A histidine on one strand of the target, a BRCT domain-containing protein from Spirochaetia, marks a site that also takes in nearby loops and a helix. The binder is an 89-residue minibinder.

Target sequence: MESGEEYEPLFAGEVWSVTGSFETFNPRSLALKEIEKRGGRTTGTISGKTTHLLAGRGAGSKLQQAQSLGVIIVDEEQFLKLLEGE

Starting binder sequence: MRSLIEILRRVYRRAVREMRMSPSQARYLRRAAYRMVRRRGGGGRASRADIYVDLRVVFRRAARREGTSPEGRAAFIRKFTRIVRSVLR

Co-folded model of the target and the binder:
């Protein structure tokens, strides 16, 4: 069973949205899996419950919404750095 | 807008006060803060996201330096994240 129990709970208590295009995470569902493996929840929308946005190229309106709500926005390079952690 | 040194000072002071850290964790965090300043410059141009990511990595490593349970590490990271988001607001 692939659960977050074997991974550090890096994203526990966080709600991430993912938008845009990526080099490493293509398709972007790969990034969703990395978030979930580490205890994060994922969402397709930006709302008051959203804590983070992973924004790739062409992020569009979700980027604007995230900025207005004070969501922490990271790009692919920054996200990879979070995953490497070492 | 706060400088990197002021951000790190506020984060470190709050973490020491509000989080239960071993001496080893506290020492590690202090050394990591010095490395960040050297790498990025004390008054340098690091985005809020870059600072946030660097601090998340450092605190994850600090949490791992003790034999805490997965639940304990998650709680540590949640408390840290709340502190950093507040300081970077």
């Amino acid at each position: 069973m692939e659960s977050g129990e074997e991974y550090e709970p890096l994203f526990a208590g966080e709600v991430w949205s993912v938008t845009g295009s990526f080099e490493t995470f293509n398709p972007r569902s790969l990034a969703l899996k990395e978030i979930e493996k580490r205890g994060g929840r994922t969402t397709g929308t930006i709302s008051g419950k959203t804590t983070h946005l992973l924004a790739g190229r062409g992020a569009g309106s979700k980027l604007q919404q995230a900025q207005s709500l004070g969501v922490i926005i990271v790009d692919e390079e920054q996200f990879l750095k979070l995953l490497e952690g070492e | 807008m706060r400088s990197l040194i002021e951000i790190l000072r506020r984060v470190y002071r709050r973490a020491v006060r509000e989080m239960r850290m071993s001496p080893s964790q506290a020492r590690y965090l202090r050394r990591a803060a010095y490395r960040m300043v050297r790498r990025r410059g004390g008054g340098g141009r690091a985005s809020r996201a870059d600072i946030y990511v660097d601090l998340r990595v450092v605190f994850r490593r600090a949490a791992r330096r003790e034999g805490t349970s997965p639940e304990g590490r998650a709680a540590f990271i949640r408390k840290f994240t709340r502190i950093v988001r507040s300081v970077l607001r």

The binder faces the site mainly with its third and fourth helices. All structures and outcomes here are computed predictions, not measurements. Every mutation is in the binder, and each design is compared with the parent sequence, the best found up to that point.

## Design 1

Is there any binding penalty from Val57 to Ile, Arg60 to Ser and Pro70 to Arg?

Prediction: None; together they bring a bonus.

In helix 3, the larger Ile57 rests against the target's Lys81 and Gly85, which valine only grazed. Ser60 gives up arginine's packing and its hydrogen bond to the backbone of target Leu82. In helix 4, Arg70 packs against target Pro9 and hydrogen-bonds to the backbone of target Tyr7, where proline made little contact. No mutation can be credited alone, and all three enter the parent sequence.

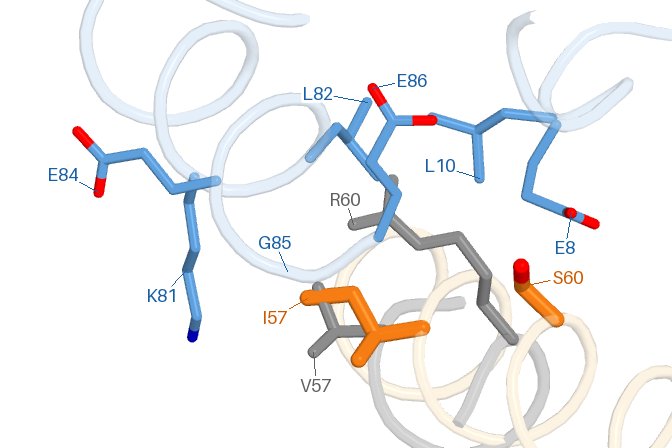
Arg60 to Ser and Val57 to Ile near target Leu10, Lys81, Leu82 and Gly85, with old side chains gray, new ones orange and target residues blue. In every panel, a dashed line is a polar contact in that particular model; some don't hold up in repeat predictions, and the text doesn't count them.

## Design 2

Do Tyr52 to Met, Arg61 to His and Arg85 to Asn make the binder stickier?

Prediction: No, far less sticky.

No reliable binding arrangement emerges. In the parent, Tyr52 of helix 3 hydrogen-bonds to the target's Glu14 and His52, Arg61 bonds to the backbone of target Gly85, and Arg85 leans on target Thr51. Methionine lacks tyrosine's ring and hydroxyl, a plausible cause, though the other mutations may contribute. The parent stays.

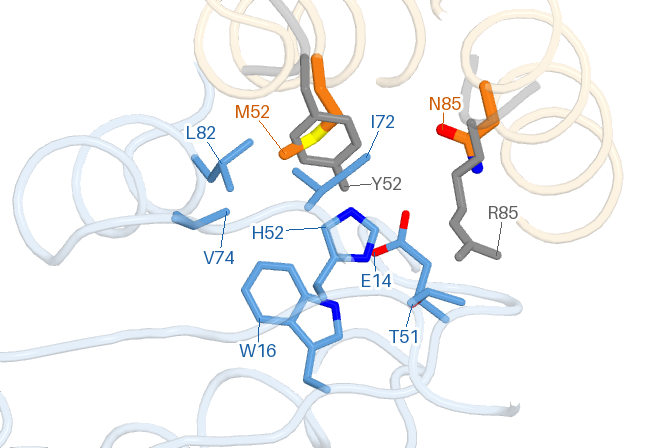
Tyr52 to Met and Arg85 to Asn, with target Glu14, Thr51, His52 and Ile72.

## Design 3

Is Ala49 to Val beneficial, detrimental or neutral?

Prediction: Detrimental.

Alanine, in helix 3, only brushes the target's Ile73, Val74 and Gln78, whereas valine packs against the latter two. Binder Ile77 meanwhile loses contact with target Pro9. A branched side chain may crowd this spot or suit the helix less well; either way, the added packing does not pay, and alanine is kept.

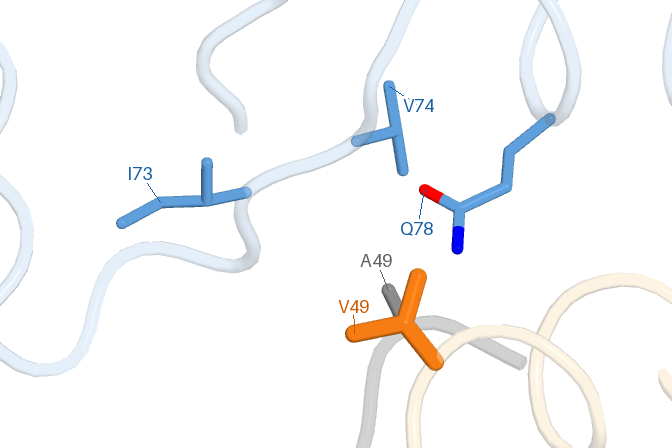
Ala49 to Val beside target Ile73, Val74 and Gln78.

## Design 4

Does Asp50 to His improve on the parent sequence?

Prediction: No, it is a step backward.

Aspartate in helix 3 hydrogen-bonds to the target's Gln78, which histidine hardly reaches. Binder Ile77 also slips off target Pro9 and Leu10. The short carboxylate seems better placed than a ring to meet the glutamine's amide, and Asp50 remains.

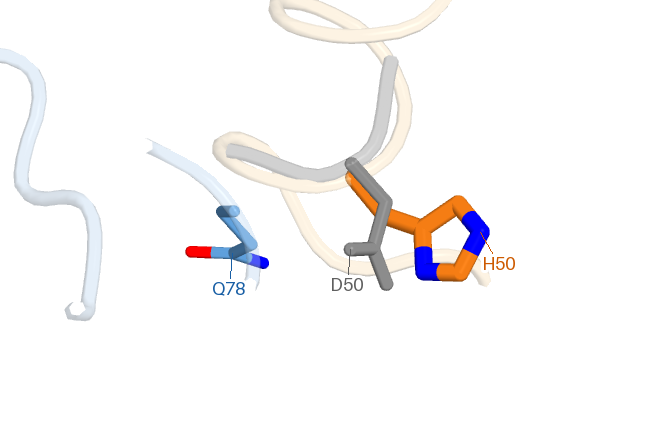
Asp50 to His next to target Gln78.

## Design 5

Is Arg56 to Lys a favourable change for binding?

Prediction: Yes, highly favourable.

Both side chains reach from helix 3 to form a salt bridge with the target's Glu14, hydrogen-bond to the backbone of its Leu10, and pack against its Leu10 and Leu82. Binder Ile77 even loses its packing on target Pro9 and Leu10, so the contacts do not explain the gain. Perhaps lysine's smaller charged tip fits more easily. Lys56 joins the parent sequence.

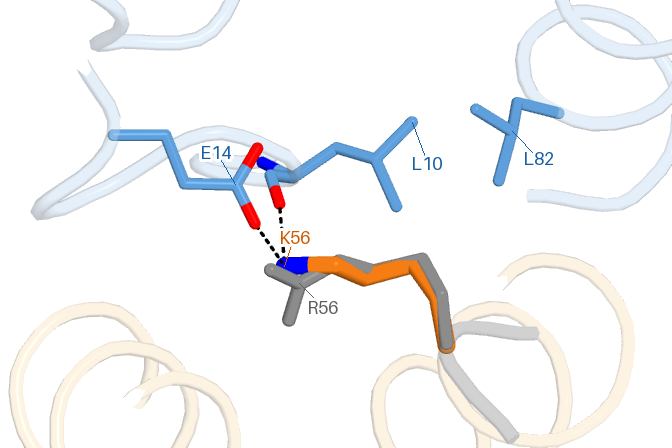
Arg56 to Lys among target Leu10, Glu14 and Leu82.

## Design 6

With Asp54 to Asn, Ala74 to Ile and Ile77 to Val, does the binder hold on more tightly?

Prediction: Seemingly not; its grip loosens.

Asn54 trades a salt bridge to the target's Lys81 for a hydrogen bond. In helix 4, positions 74 and 77 still touch target Pro9 and Ala12 respectively, but binder Arg70 no longer packs on that proline. Losing the charge pair may matter, although the effects cannot be separated. None is carried forward.

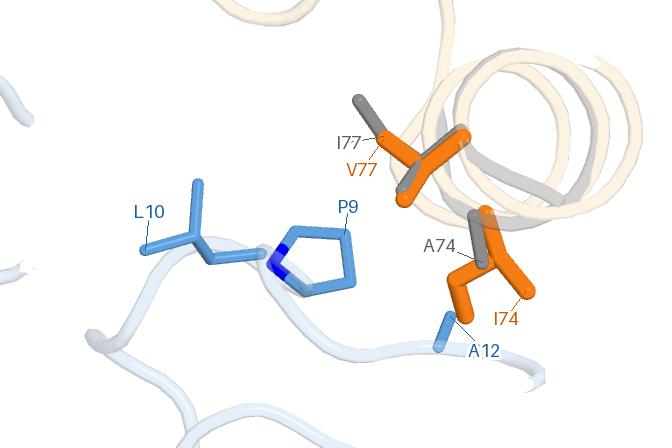
Ile77 to Val and Ala74 to Ile along target Pro9, Leu10 and Ala12.

## Design 7

Does Ile57 to Leu carry a binding penalty?

Prediction: None to speak of, and no bonus either.

Leucine keeps the packing on the target's Leu82 and Gly85 but not on its Lys81, and binder Arg64 loses a hydrogen bond to the backbone of target Glu86. Either hydrophobic shape appears adequate against this end of the target's helix. The parent retains isoleucine.

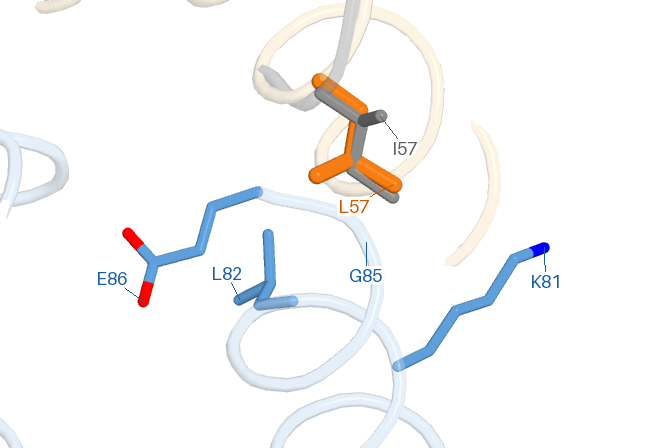
Ile57 to Leu facing target Lys81, Leu82 and Gly85.

## Design 8

Is the binder stickier with Arg40 to Glu, Ala74 to Thr and Arg78 to Leu?

Prediction: No, less sticky.

Glu40, in helix 2, removes a positive charge near the target's Lys81 but finds no lasting partner. Thr74 still touches target Pro9, while Leu78 keeps target Ala12 and loses target Gly13. As in design 6, a larger residue at 74 accompanies the loss of binder Arg70's packing on the proline, hinting at crowding. The parent is unchanged.

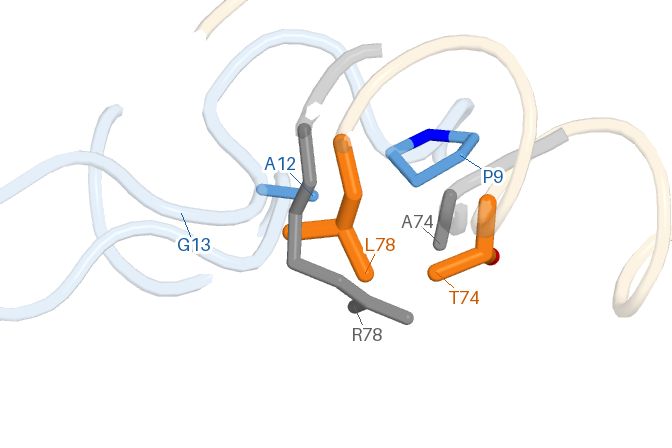
Arg78 to Leu and Ala74 to Thr by target Pro9, Ala12 and Gly13.

## Design 9

Which label fits Arg48 to Glu, Arg61 to Ile and Arg70 to Ala: beneficial, detrimental or neutral?

Prediction: Strongly detrimental.

The binder docks differently. Arg48 lay lightly against target Gly70, Val71 and Ile72, whereas Glu48 makes no consistent contact. Arg61 and Arg70 bonded to the target backbone at Gly85 and Tyr7; now Ile61 packs on target Leu80 and Glu84, and Ala70 grazes target Glu23. Removing three positive charges may weaken attraction to this acidic target. The set is dropped.

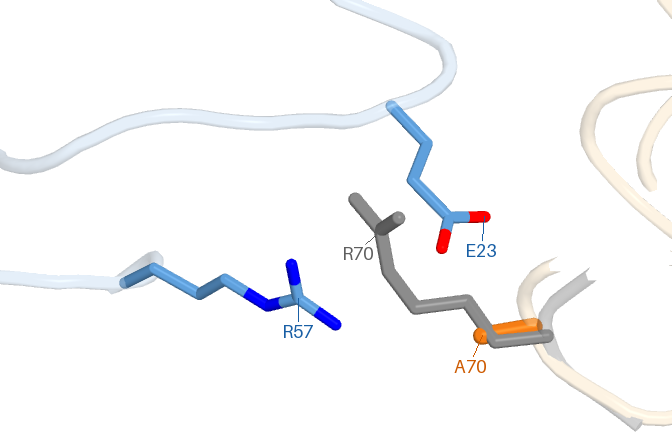
Arg70 to Ala near target Glu23 and Arg57, with the old binder superimposed on the new pose.

## Design 10

Is Tyr52 to Phe an improvement on the parent sequence?

Prediction: No, a large step backward.

Only a hydroxyl is removed, yet the binder no longer settles into a credible position. Phenylalanine could in principle pack against the target's His52, Ile72 and Leu82 as tyrosine does, but its side chain cannot hydrogen-bond to target Glu14 or His52. Those bonds probably anchor the interface, which would also fit design 2. Tyrosine stays.

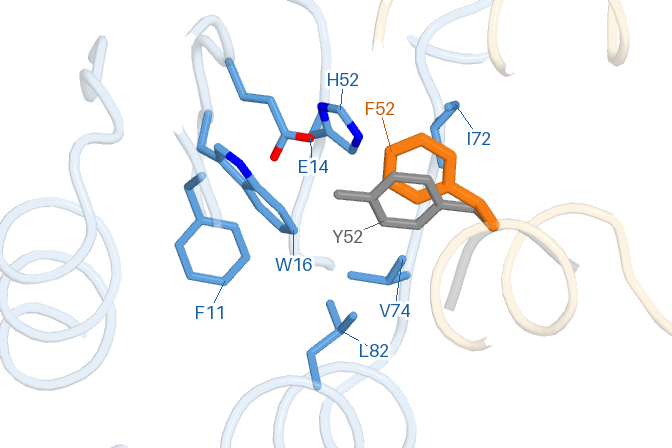
Tyr52 to Phe, superimposed on the earlier pose, among target Glu14, Trp16, His52, Ile72 and Leu82.

## Design 11

Does Ile77 to Tyr favour binding to the target?

Prediction: Yes, it is favourable.

Isoleucine in helix 4 packs only on the target's Ala12. Tyrosine instead lies along the target's loop at Glu8, Pro9 and Leu10 and hydrogen-bonds to the glutamate. A broad ring with a polar tip seems to match this mixed surface. Elsewhere, binder Arg48 gains a hydrogen bond to the backbone of target Val71, while binder Arg61 loses its bond to target Gly85. Tyr77 is carried forward.

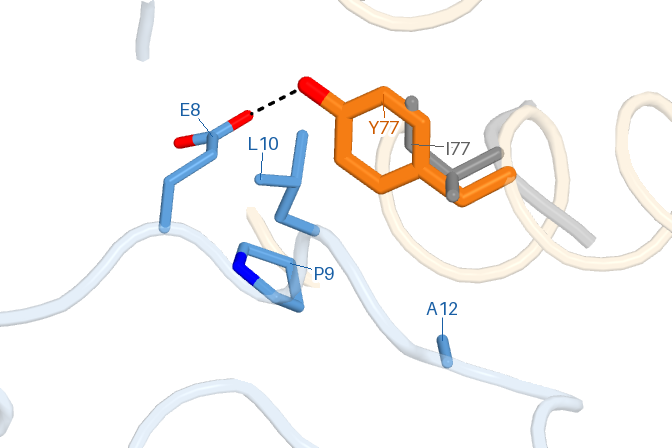
Ile77 to Tyr against target Glu8, Pro9, Leu10 and Ala12.

## Design 12

Does the Lys56 to His variant hold the target more tightly?

Prediction: Seemingly not; its grip loosens greatly.

The salt bridge to target Glu14 and the contacts with target Leu10 and Leu82 disappear. The binder shifts, leaving His56 against target Gln67, and binder Arg48 loses its bonds to the target backbone. Shorter and mostly uncharged, histidine probably cannot do what lysine and arginine both do here. Lysine is retained.

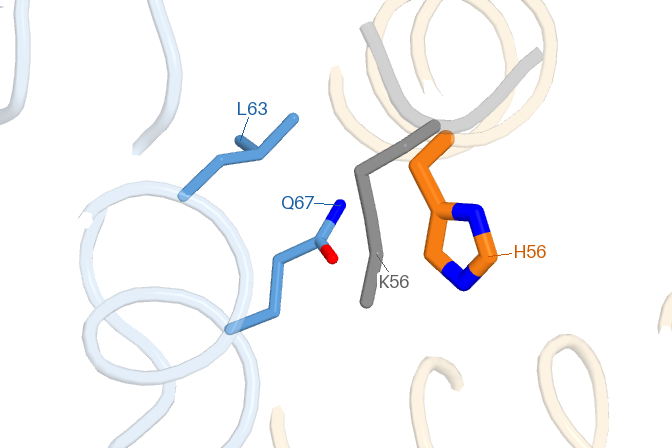
Lys56 to His near target Leu63 and Gln67, with the old binder overlaid on the new pose.

## Design 13

Any binding penalty from Thr81 to Ser?

Prediction: Essentially none, and no gain either.

Both residues, in helix 4, touch the target's Glu14 and hydrogen-bond to it. Their shared hydroxyl appears sufficient, with threonine's methyl group adding little. The parent keeps Thr81.

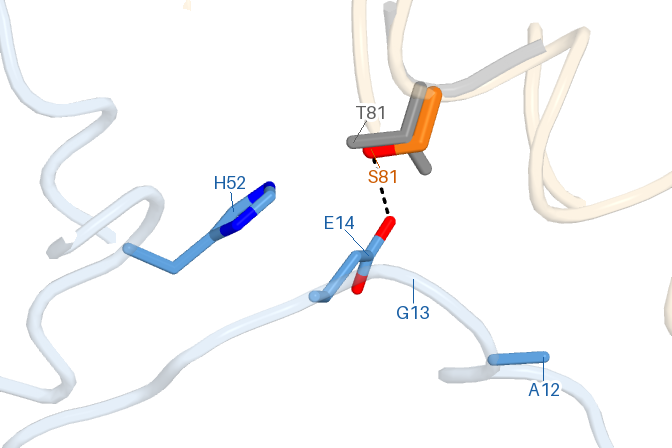
Thr81 to Ser beside target Gly13, Glu14 and His52.

## Design 14

Does Gly72 to Glu make the binder stickier?

Prediction: No, about equally sticky.

Neither residue at this helix 4 position makes sustained contact with the target, which probably explains why the added charge matters so little. Glycine remains.

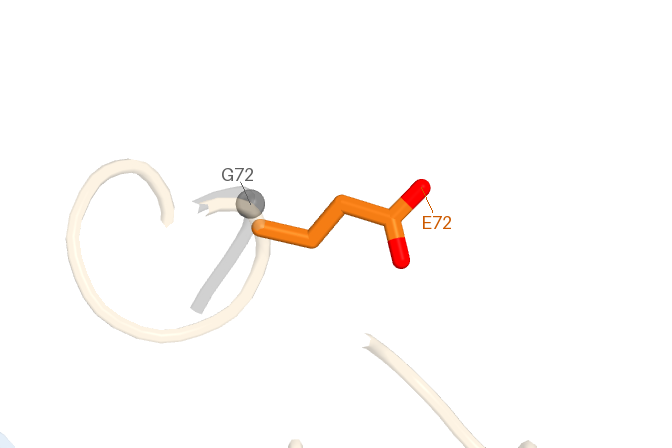
Gly72 to Glu, with no target residue near enough to draw.

## Design 15

Taken together, are Ala33 to Gly, Asp50 to Pro and Arg73 to Ala beneficial, detrimental or neutral?

Prediction: Detrimental.

Position 33, in helix 2, has no stable target contact before or after. Pro50 loses the hydrogen bond to target Gln78, as histidine did. Ala73 touches target Pro9 but forfeits arginine's salt bridge to target Glu8. Either loss could contribute, as could the tendency of glycine and proline to destabilize helices. The parent stands.

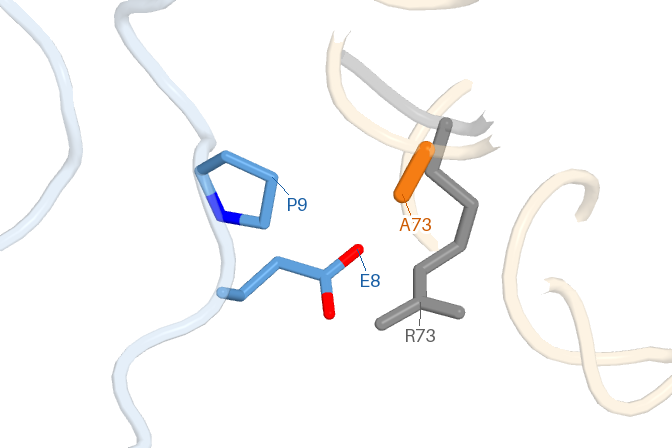
Arg73 to Ala near target Glu8 and Pro9.

## Design 16

Do Ala49 to Ile, Val53 to Asp and Lys56 to Met improve on the parent sequence?

Prediction: No, they are a major setback.

The complex has no dependable predicted arrangement. Ile49 adds bulk beside target Val74, where valine already fared worse. Asp53 puts a charge where valine packed against target Gln78, Lys81 and Leu82. Met56 cannot form a salt bridge with target Glu14. Any of these could be responsible, and none is kept.

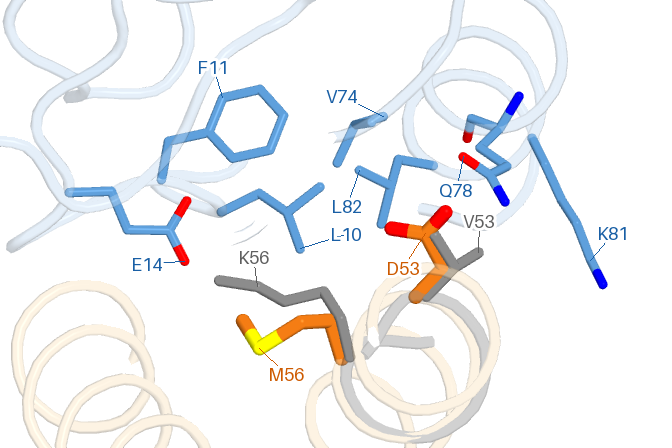
Lys56 to Met and Val53 to Asp, superimposed on the earlier pose, with target Leu10, Glu14, Lys81 and Leu82.

## What the predictions favor

The best overall is design 11, with a confidently modelled interface and far better predicted binding than the start. It carries Arg56 to Lys, Val57 to Ile, Arg60 to Ser, Pro70 to Arg and Ile77 to Tyr.

Final binder sequence: MRSLIEILRRVYRRAVREMRMSPSQARYLRRAAYRMVRRRGGGGRASRADIYVDLKIVFSRAARREGTSREGRAAFYRKFTRIVRSVLR

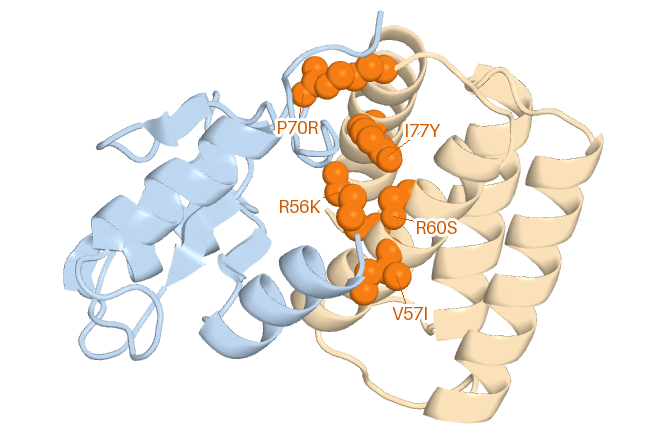
The whole final complex, with the target pale blue, the binder pale orange and side chains that differ from the start as orange spheres.

The predictions favor an interface centred on the target's Glu14 and His52. Binder position 52 wants tyrosine, whose hydroxyl reaches both, and position 56 wants a long, positive side chain, with lysine well ahead of arginine. Serine or threonine serves at binder position 81.

Against the target's helix, they favor Asp50 for target Gln78 and isoleucine or leucine at binder position 57. Along the target's loop from Tyr7 to Leu10, they favor Tyr77. Binder Val53, Asp54, Arg70, Arg73 and a small residue at 74 also look worth keeping, though these were changed only in combination.

Avoid removing the hydroxyl at binder position 52 or the charge at 56, adding branched bulk at 49, or stripping several arginines from the binding face at once.